# Mutations in a minibinder against a YdhG-like protein

The starting design was an 88-residue helical minibinder directed at a bacterial YdhG-like domain-containing protein. All structures and binding effects described here were computed, not measured.

Target: MSDVKTKKNNQSPLDFINTVAHTTRKEDSLYLLELMETVTGKKPVMWGDSIVGYDEYEMVYASGRKAHWPMVGFSPRKQNLSIYIMPGFSIIDDLLPVLGKHKTSKACLYINKLADVDLDILKQIIERAITYMRAKY

Starting binder: MLEELRREHREIVEEIRGLPPEEQERRAWRAAMLAFKFDGEVFIRYSRARKAGRDPGMSREEYRAFRRLMNEYIARLFELAEEARAAQ

Backbone model:
Amino acid sequence: MSDVKTKKNNQSPLDFINTVAHTTRKEDSLYLLELMETVTGKKPVMWGDSIVGYDEYEMVYASGRKAHWPMVGFSPRKQNLSIYIMPGFSIIDDLLPVLGKHKTSKACLYINKLADVDLDILKQIIERAITYMRAKY
Amino acid sequence: MLEELRREHREIVEEIRGLPPEEQERRAWRAAMLAFKFDGEVFIRYSRARKAGRDPGMSREEYRAFRRLMNEYIARLFELAEEARAAQ
Repeated sequence: MSDVKTKKNNQSPLDFINTVAHTTRKEDSLYLLELMETVTGKKPVMWGDSIVGYDEYEMVYASGRKAHWPMVGFSPRKQNLSIYIMPGFSIIDDLLPVLGKHKTSKACLYINKLADVDLDILKQIIERAITYMRAKY
Repeated sequence: MLEELRREHREIVEEIRGLPPEEQERRAWRAAMLAFKFDGEVFIRYSRARKAGRDPGMSREEYRAFRRLMNEYIARLFELAEEARAAQ
């Protein structure tokens, strides 16, 4: 049985980020909040308890079930920042080797702190992701 | 250089527009993916040269113009793919 899906809600993204105890992660989250708003031209919206998302698209599962997800987003986690790259990594596999310290799993790019990465490369990753998602959906 | 790219971009778009809708959609997506990779290649080369204090081979203004040109081209290709899909 699948879990209840993450949904948009009315919680303030800024209020949520201000609850992040880890000082560096909070500061990095504030940076990402503005960066993604600038790149997407969309206001941030909370999805579930911890995801800050920008724009949205409809996903159709093999079963025929429909769900909505943000096109790009991030989540400050206990150990890192999770950045959601919904197109997957093939469209950015030329950029990942030059990004800096990171890990990847499925649609998530994991970064411990923004000081570990080239912010210009990260911005281009986000720009490419949102451009791809808007063209596909 | 940039004028040559602009001409090549126009020619590619015109060639694609002359194809059946399914082929237009496929070709436009492929061209957009190739454009992403070329744009990335130039970006990486430029950024690394600048950070190393080497001559990147173009001015900052020229690089910004290149970025605008590539962004416009990619956007046009995705628009063409969308129009082709709608025509199917």

Binder helices 2 and 3 lay against a mostly helical patch of the target. Below, residues numbered up to 88 are the binder's, and higher numbers are the target's.

Along helix 2, Trp29 and Met33 rested on target Tyr132, Phe36 on Arg128 and Thr131, Phe43 on Asp120, Ile121 and Gln124, and Ile44 on Leu95 and Val98. Asp39 hydrogen-bonded to Gln124, while Lys37 formed salt bridges with Asp93 and Asp94, and Lys51 with Asp118. From helix 3, Arg67 paired with Glu127, and Phe78 covered Thr131 and Ala135.

Each variant was made from the parent sequence, meaning the best design at that point, and compared with it.

## F36Q and R67T

The F36Q and R67T substitutions greatly reduced predicted affinity. The variant could not be placed reliably on the target. It lacked both the ring against target Arg128 and Thr131 and the charge that paired with Glu127, and either loss could have been responsible.

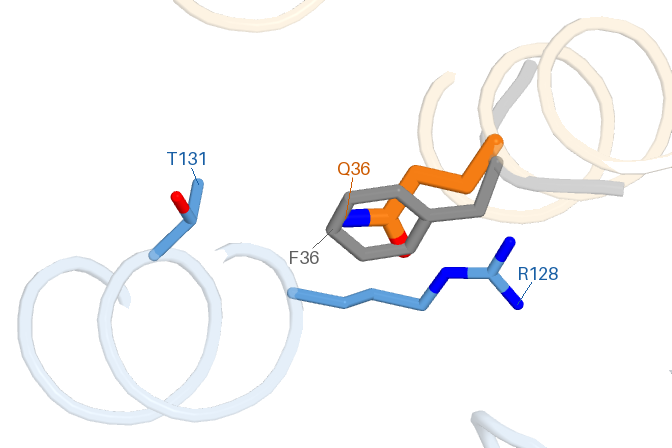
F36Q overlaid on the parent pose near Arg128 and Thr131, with the old side chain gray, the new one orange and target residues blue. The close-ups each come from a single predicted structure, whose polar contacts are dashed; the description keeps to bonds found in a majority of the models.

## E79Q and A84G

Tighter binding was computed for E79Q with A84G. Neither helix 3 position touched the target consistently before or after, so the contacts did not explain the gain. Both mutations entered the parent sequence.

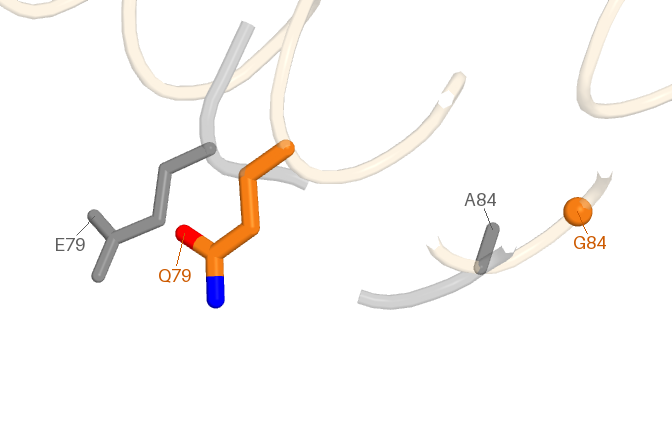
E79Q and A84G, with no target residue close enough to draw.

## I44F

In the I44F variant, predicted recognition of the target was far poorer, and no dependable pose emerged. Ile44 had fitted against target Leu95 and Val98. Phenylalanine is also hydrophobic, but its rigid ring was probably too bulky there.

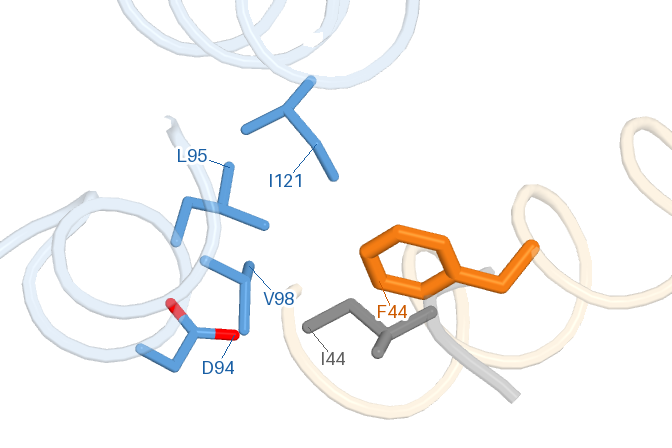
I44F near target Asp94, Leu95, Val98 and Ile121.

## M33I, D39N and R67K

In modelled binding, M33I, D39N and R67K made the binder far inferior to the parent. Residue 33 moved from target Tyr132 to Ile91, Asn39 lost the hydrogen bond to Gln124, and Lys67 lost the salt bridge to Glu127. Lysine kept the charge but may have lacked arginine's reach.

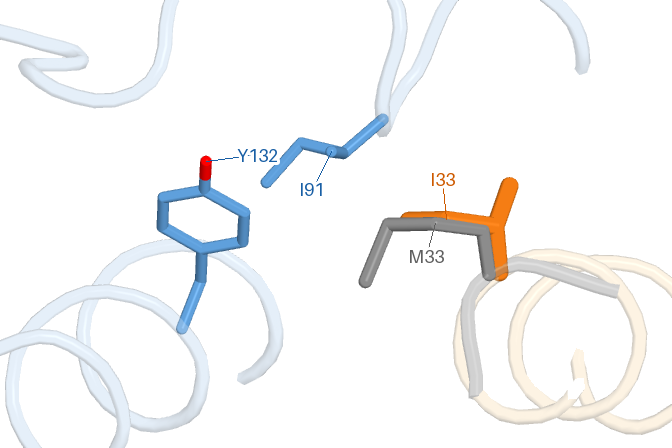
M33I near target Ile91 and Tyr132.

## K51R and R85E

After K51R and R85E, the binder was predicted to bind much more loosely, with no reliable placement. Lys51 had bridged target Asp118 and Asp120, whereas Arg85 had no regular partner. Either the broader arginine tip at 51 or the charge reversal at 85 may have been at fault.

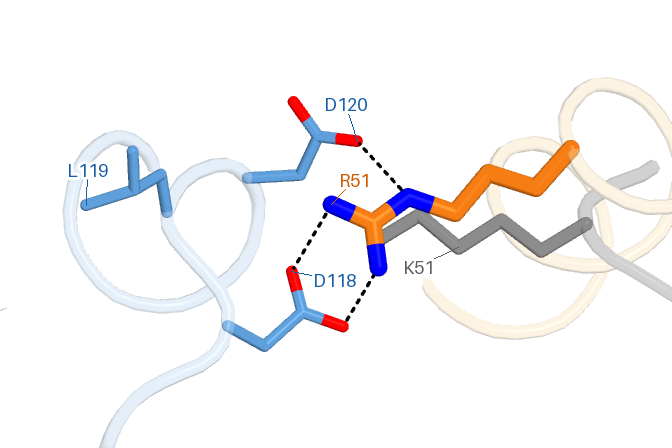
K51R near target Asp118, Leu119 and Asp120.

## F36G and S47V

With F36G and S47V, predicted binding was severely compromised, and the pose became uncertain. Glycine removed the side chain lying against target Arg128 and Thr131, and it tends to loosen helices. Valine put a nonpolar branch where Ser47 had grazed the acidic Asp120.

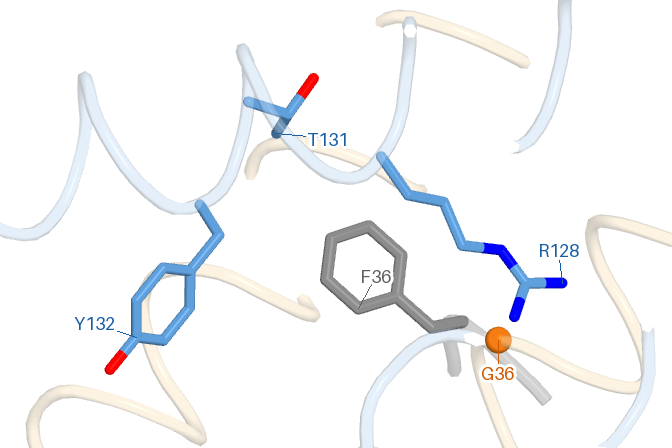
F36G near target Arg128, Thr131 and Tyr132.

## F43T

The F43T substitution enhanced predicted affinity. The ring that had covered target Asp120, Ile121 and Gln124 gave way to a hydrogen bond from Thr43 to Gln124. Gly40 gained a backbone hydrogen bond to Gln124, Ser47 bonded to Asp118 and Lys51 settled against Asp118, although Lys37 no longer lay against Asp94.

A small polar side chain probably let helix 2 sit closer to this largely polar surface. F43T was carried forward.

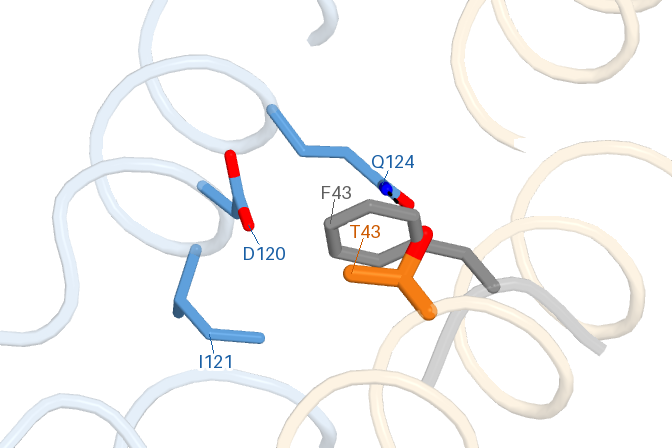
F43T near target Asp120, Ile121 and Gln124.

## R67Y and F78I

Much weaker binding was computed for R67Y with F78I. Tyr67 kept neither arginine's contact with target Gln124 nor its salt bridge to Glu127. Ile78 retained Ala135 but traded Thr131 for Tyr132. The binder shifted, and the hydrogen bond from Thr43 to Gln124 broke.

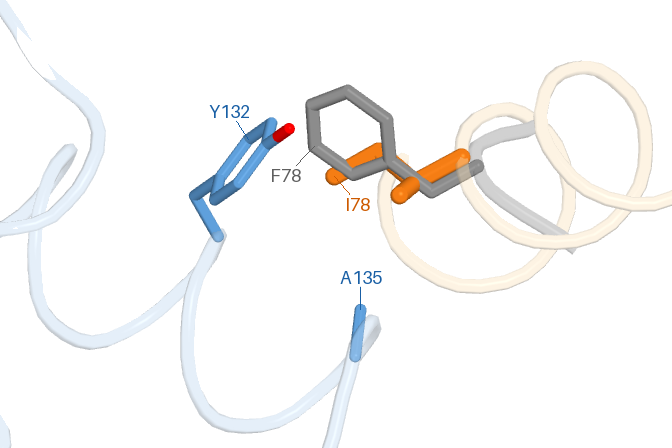
F78I near target Tyr132 and Ala135, with the parent overlaid on the new pose.

## G40P

In the G40P variant, modelled recognition was far poorer, with no trustworthy pose. The Gly40 backbone had hydrogen-bonded to target Gln124. Proline lacks an amide hydrogen and distorts helices, so it probably disrupted this close approach.

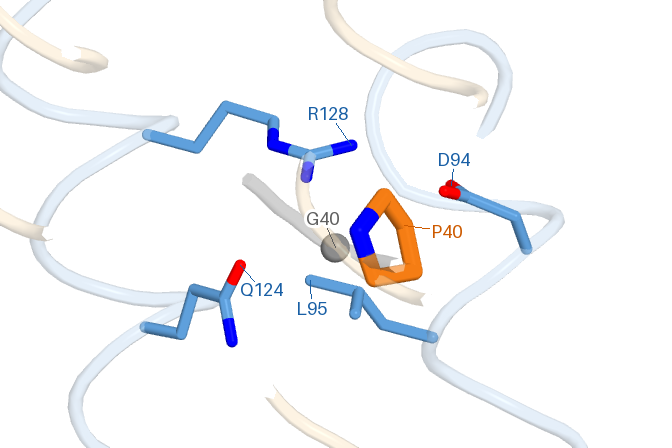
G40P near target Asp94, Leu95, Gln124 and Arg128.

## R60L, I74R and F78V

R60L, I74R and F78V left the binder far below the parent in predicted binding, and its position was unresolved. The mutations removed a salt bridge from Arg60 to target Asp120, placed a charge near Thr131, and shrank the side chain covering Thr131 and Ala135. Their effects could not be separated.

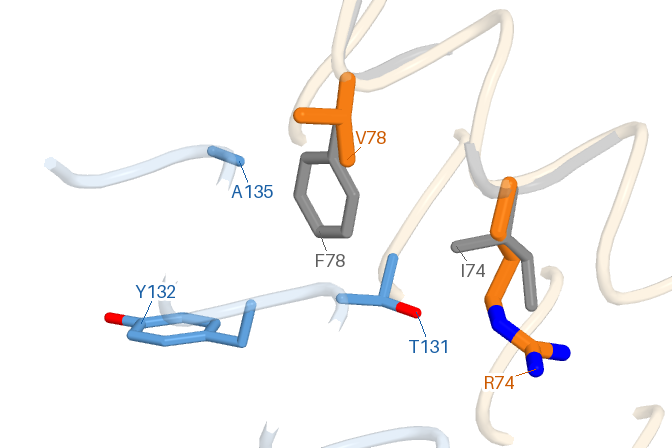
F78V and I74R overlaid on the parent pose near target Thr131, Tyr132 and Ala135.

## E8A, F36L and E72R

After E8A, F36L and E72R, the binder was expected to bind tighter. Leu36 kept both the side-chain contact and the backbone hydrogen bond to target Arg128, so an aromatic ring appeared unnecessary. Positions 8 and 72 stayed out of regular contact.

The contacts did not explain the gain, since Trp29 actually lost Ala135, Met33 lost Tyr132 and Ile44 lost Leu95. All three mutations joined the parent sequence.

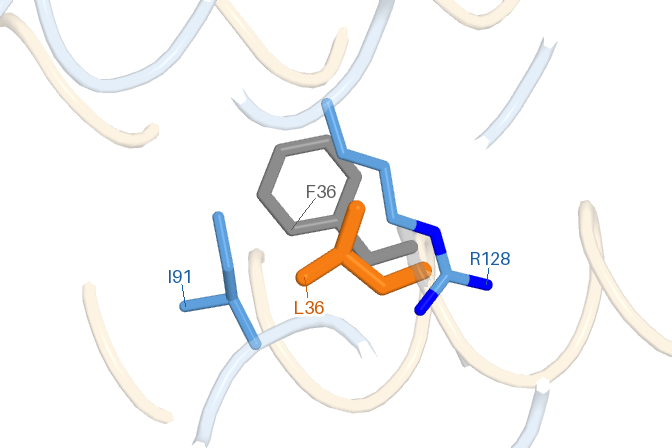
F36L near target Ile91 and Arg128.

## L36R, K37Y and S47A

With L36R, K37Y and S47A, computed binding was badly impaired, and no convincing complex formed. Arg36 put a positive charge where leucine had met target Arg128, and Ala47 lacked the hydroxyl that had bonded to Asp118. Tyr37 added bulk where lysine had only brushed Asp94 and Arg128.

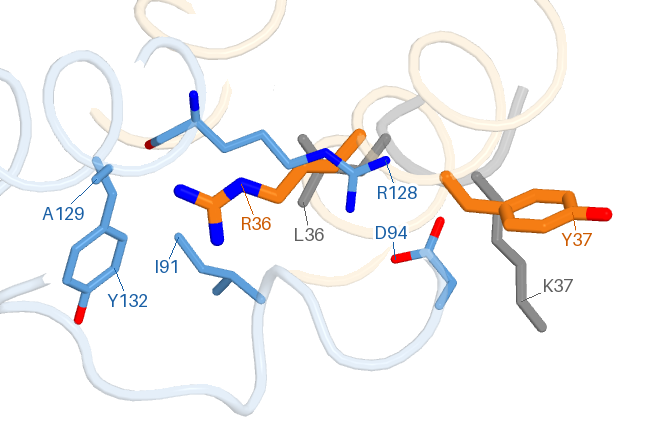
K37Y and L36R overlaid on the parent pose near target Ile91, Asp94, Arg128 and Tyr132.

## T43I, Y46F and N71G

The T43I, Y46F and N71G substitutions sharply reduced predicted affinity. Ile43 touched target Gln124 but could not hydrogen-bond to it, and the Gly40 bond also disappeared, although Arg67 gained one. Phe46 lost a faint contact with Asp120, and Gly71 gave up Glu127. The result was consistent with a role for the Thr43 hydroxyl, without isolating it.

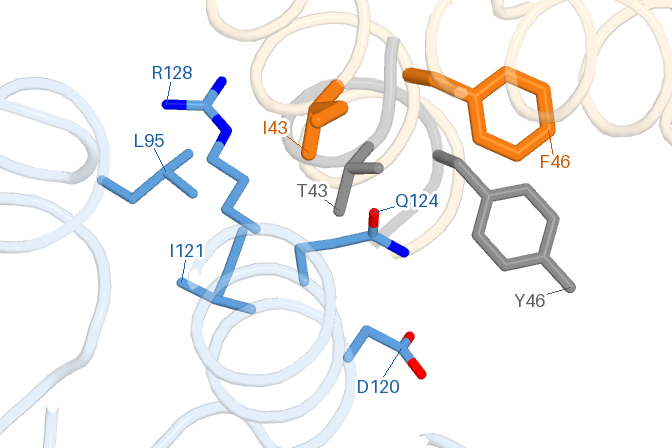
T43I and Y46F near target Asp120, Ile121 and Gln124.

## R60K

Essentially unaltered binding was computed for R60K. Arg60 no longer held the target consistently in this parent, and neither did lysine, which preserved the charge. The parent sequence was retained.

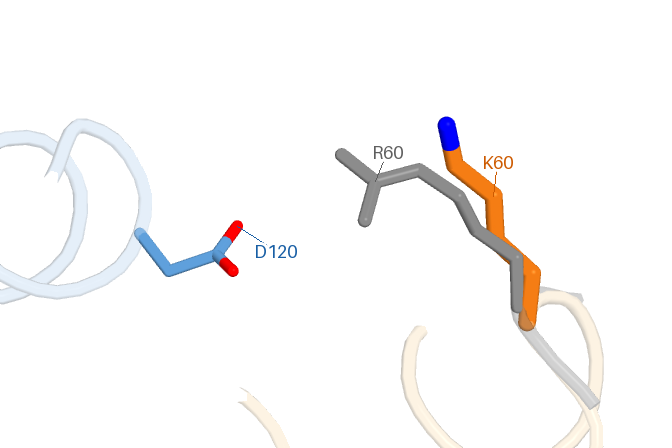
R60K near target Asp120.

## R67M and A75L

In the R67M and A75L variant, predicted recognition was much poorer. Met67 still touched target Gln124 but could not pair with Glu127. Leu75 pressed against Thr131, Arg134 and Ala135, far more closely than alanine had. Asp39 gained bonds to Gln124 and Arg128, but Gly40 and Thr43 lost theirs to Gln124.

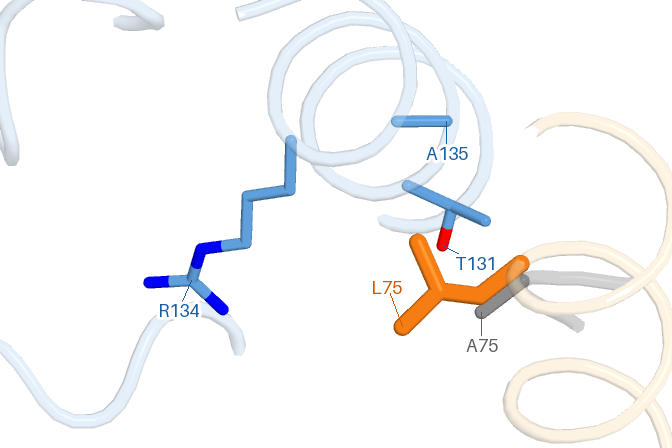
A75L near target Thr131, Arg134 and Ala135.

## K37L, R50Y and A75M

In modelled binding, K37L, R50Y and A75M made the binder much worse than the parent. Leu37 lay against target Asp94 and Met75 against Thr131 and Arg134, while Tyr50 gave up a salt bridge to Asp120. Gly40 again lost its hydrogen bond. The added nonpolar contact apparently did not compensate.

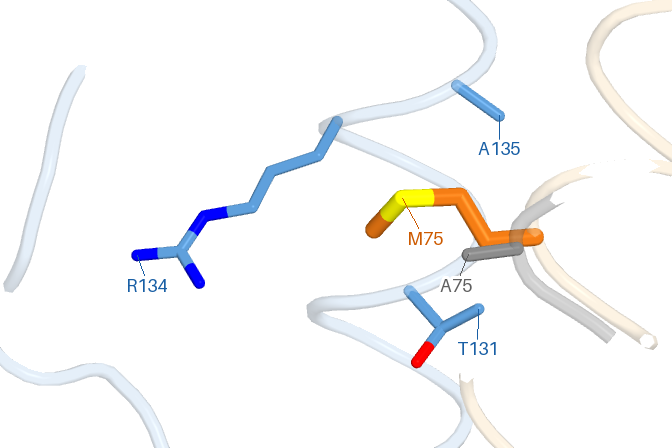
A75M near target Thr131, Arg134 and Ala135.

## N71E and A75L

After N71E and A75L, the binder was predicted to bind far more loosely. Residue 71 left target Glu127, plausibly through charge repulsion. Leu75 met Thr131 and Ala135, but Phe78 lost Thr131 and Gly40 lost Gln124. A large residue at 75 may have wedged the binder out of its seat.

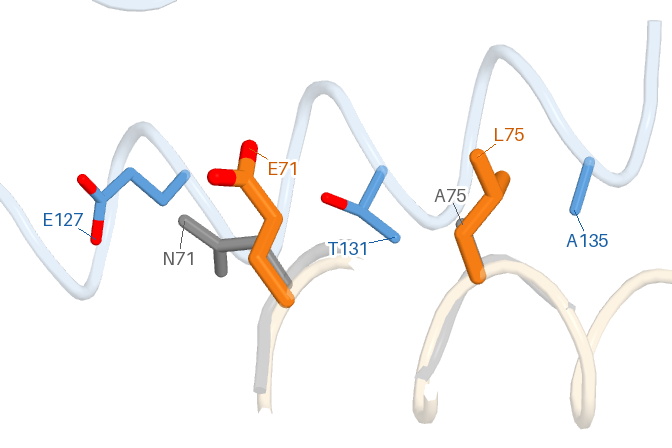
A75L and N71E near target Glu127, Thr131 and Ala135.

## L36F and I44M

With L36F and I44M, predicted binding was compromised, though not severely. Residue 36 still held target Arg128 and residue 44 still met Val98, so the contacts did not explain the decline.

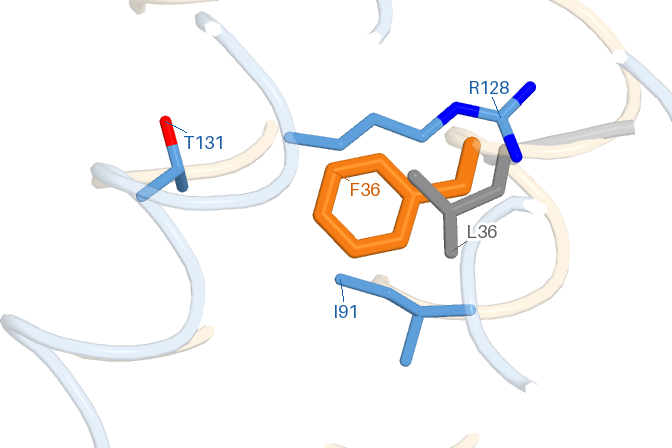
L36F near target Ile91, Arg128 and Thr131.

## L36R, R67M and F78Y

The L36R, R67M and F78Y substitutions greatly lowered predicted affinity. Arg36 kept the backbone hydrogen bond and reached target Ile91, but placed its charge beside Arg128. Met67 lost the Glu127 salt bridge, while Tyr78 preserved phenylalanine's contacts. New bonds from Asp39 to Arg128 and from Asn71 to Glu127 came with the loss of the Gly40 and Thr43 bonds to Gln124.

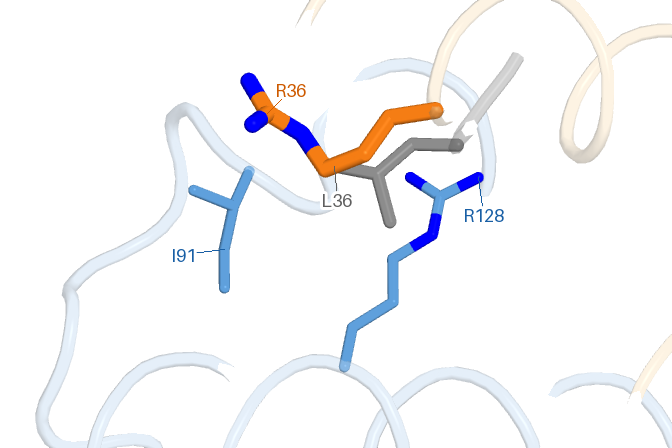
L36R near target Ile91 and Arg128.

## The resulting design

The best design carried E8A, F36L, F43T, E72R, E79Q and A84G. It was predicted to bind far better than the starting design, with a confidently modelled interface.

Final binder: MLEELRRAHREIVEEIRGLPPEEQERRAWRAAMLALKFDGEVTIRYSRARKAGRDPGMSREEYRAFRRLMNRYIARLFQLAEEGRAAQ

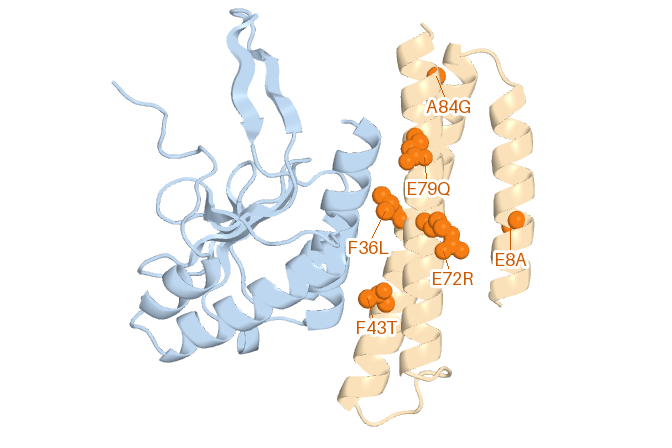
The final complex, with the target pale blue, the binder pale orange and the mutated side chains as orange spheres.

## What the predictions favored

The predictions favored a close, polar fit around target Gln124, with hydrogen bonds from the Gly40 backbone and a small Thr43. Nearby target acids were met by complementary binder residues: Asp118 by Ser47 and Lys51, Asp120 by Arg50, and Glu127 by Arg67 and Asn71. Every variant that replaced Arg67 fared much worse, although each carried other mutations.

Hydrophobic side chains completed the interface: Leu36 against target Arg128, Ile44 against Val98, Trp29 against Tyr132, and Phe78 across Thr131, Tyr132 and Ala135. Gln79 also touched Ala135 in the final model.

The clearest changes to avoid were proline at 40 and phenylalanine at 44, each tested alone. Combined mutations also argued against glycine or polar residues at 36, especially arginine, against an acid at 71, and against bulk at 75. Extra contact generally did not help the predicted binding when it came at the cost of the Gly40 or Thr43 hydrogen bonds to Gln124.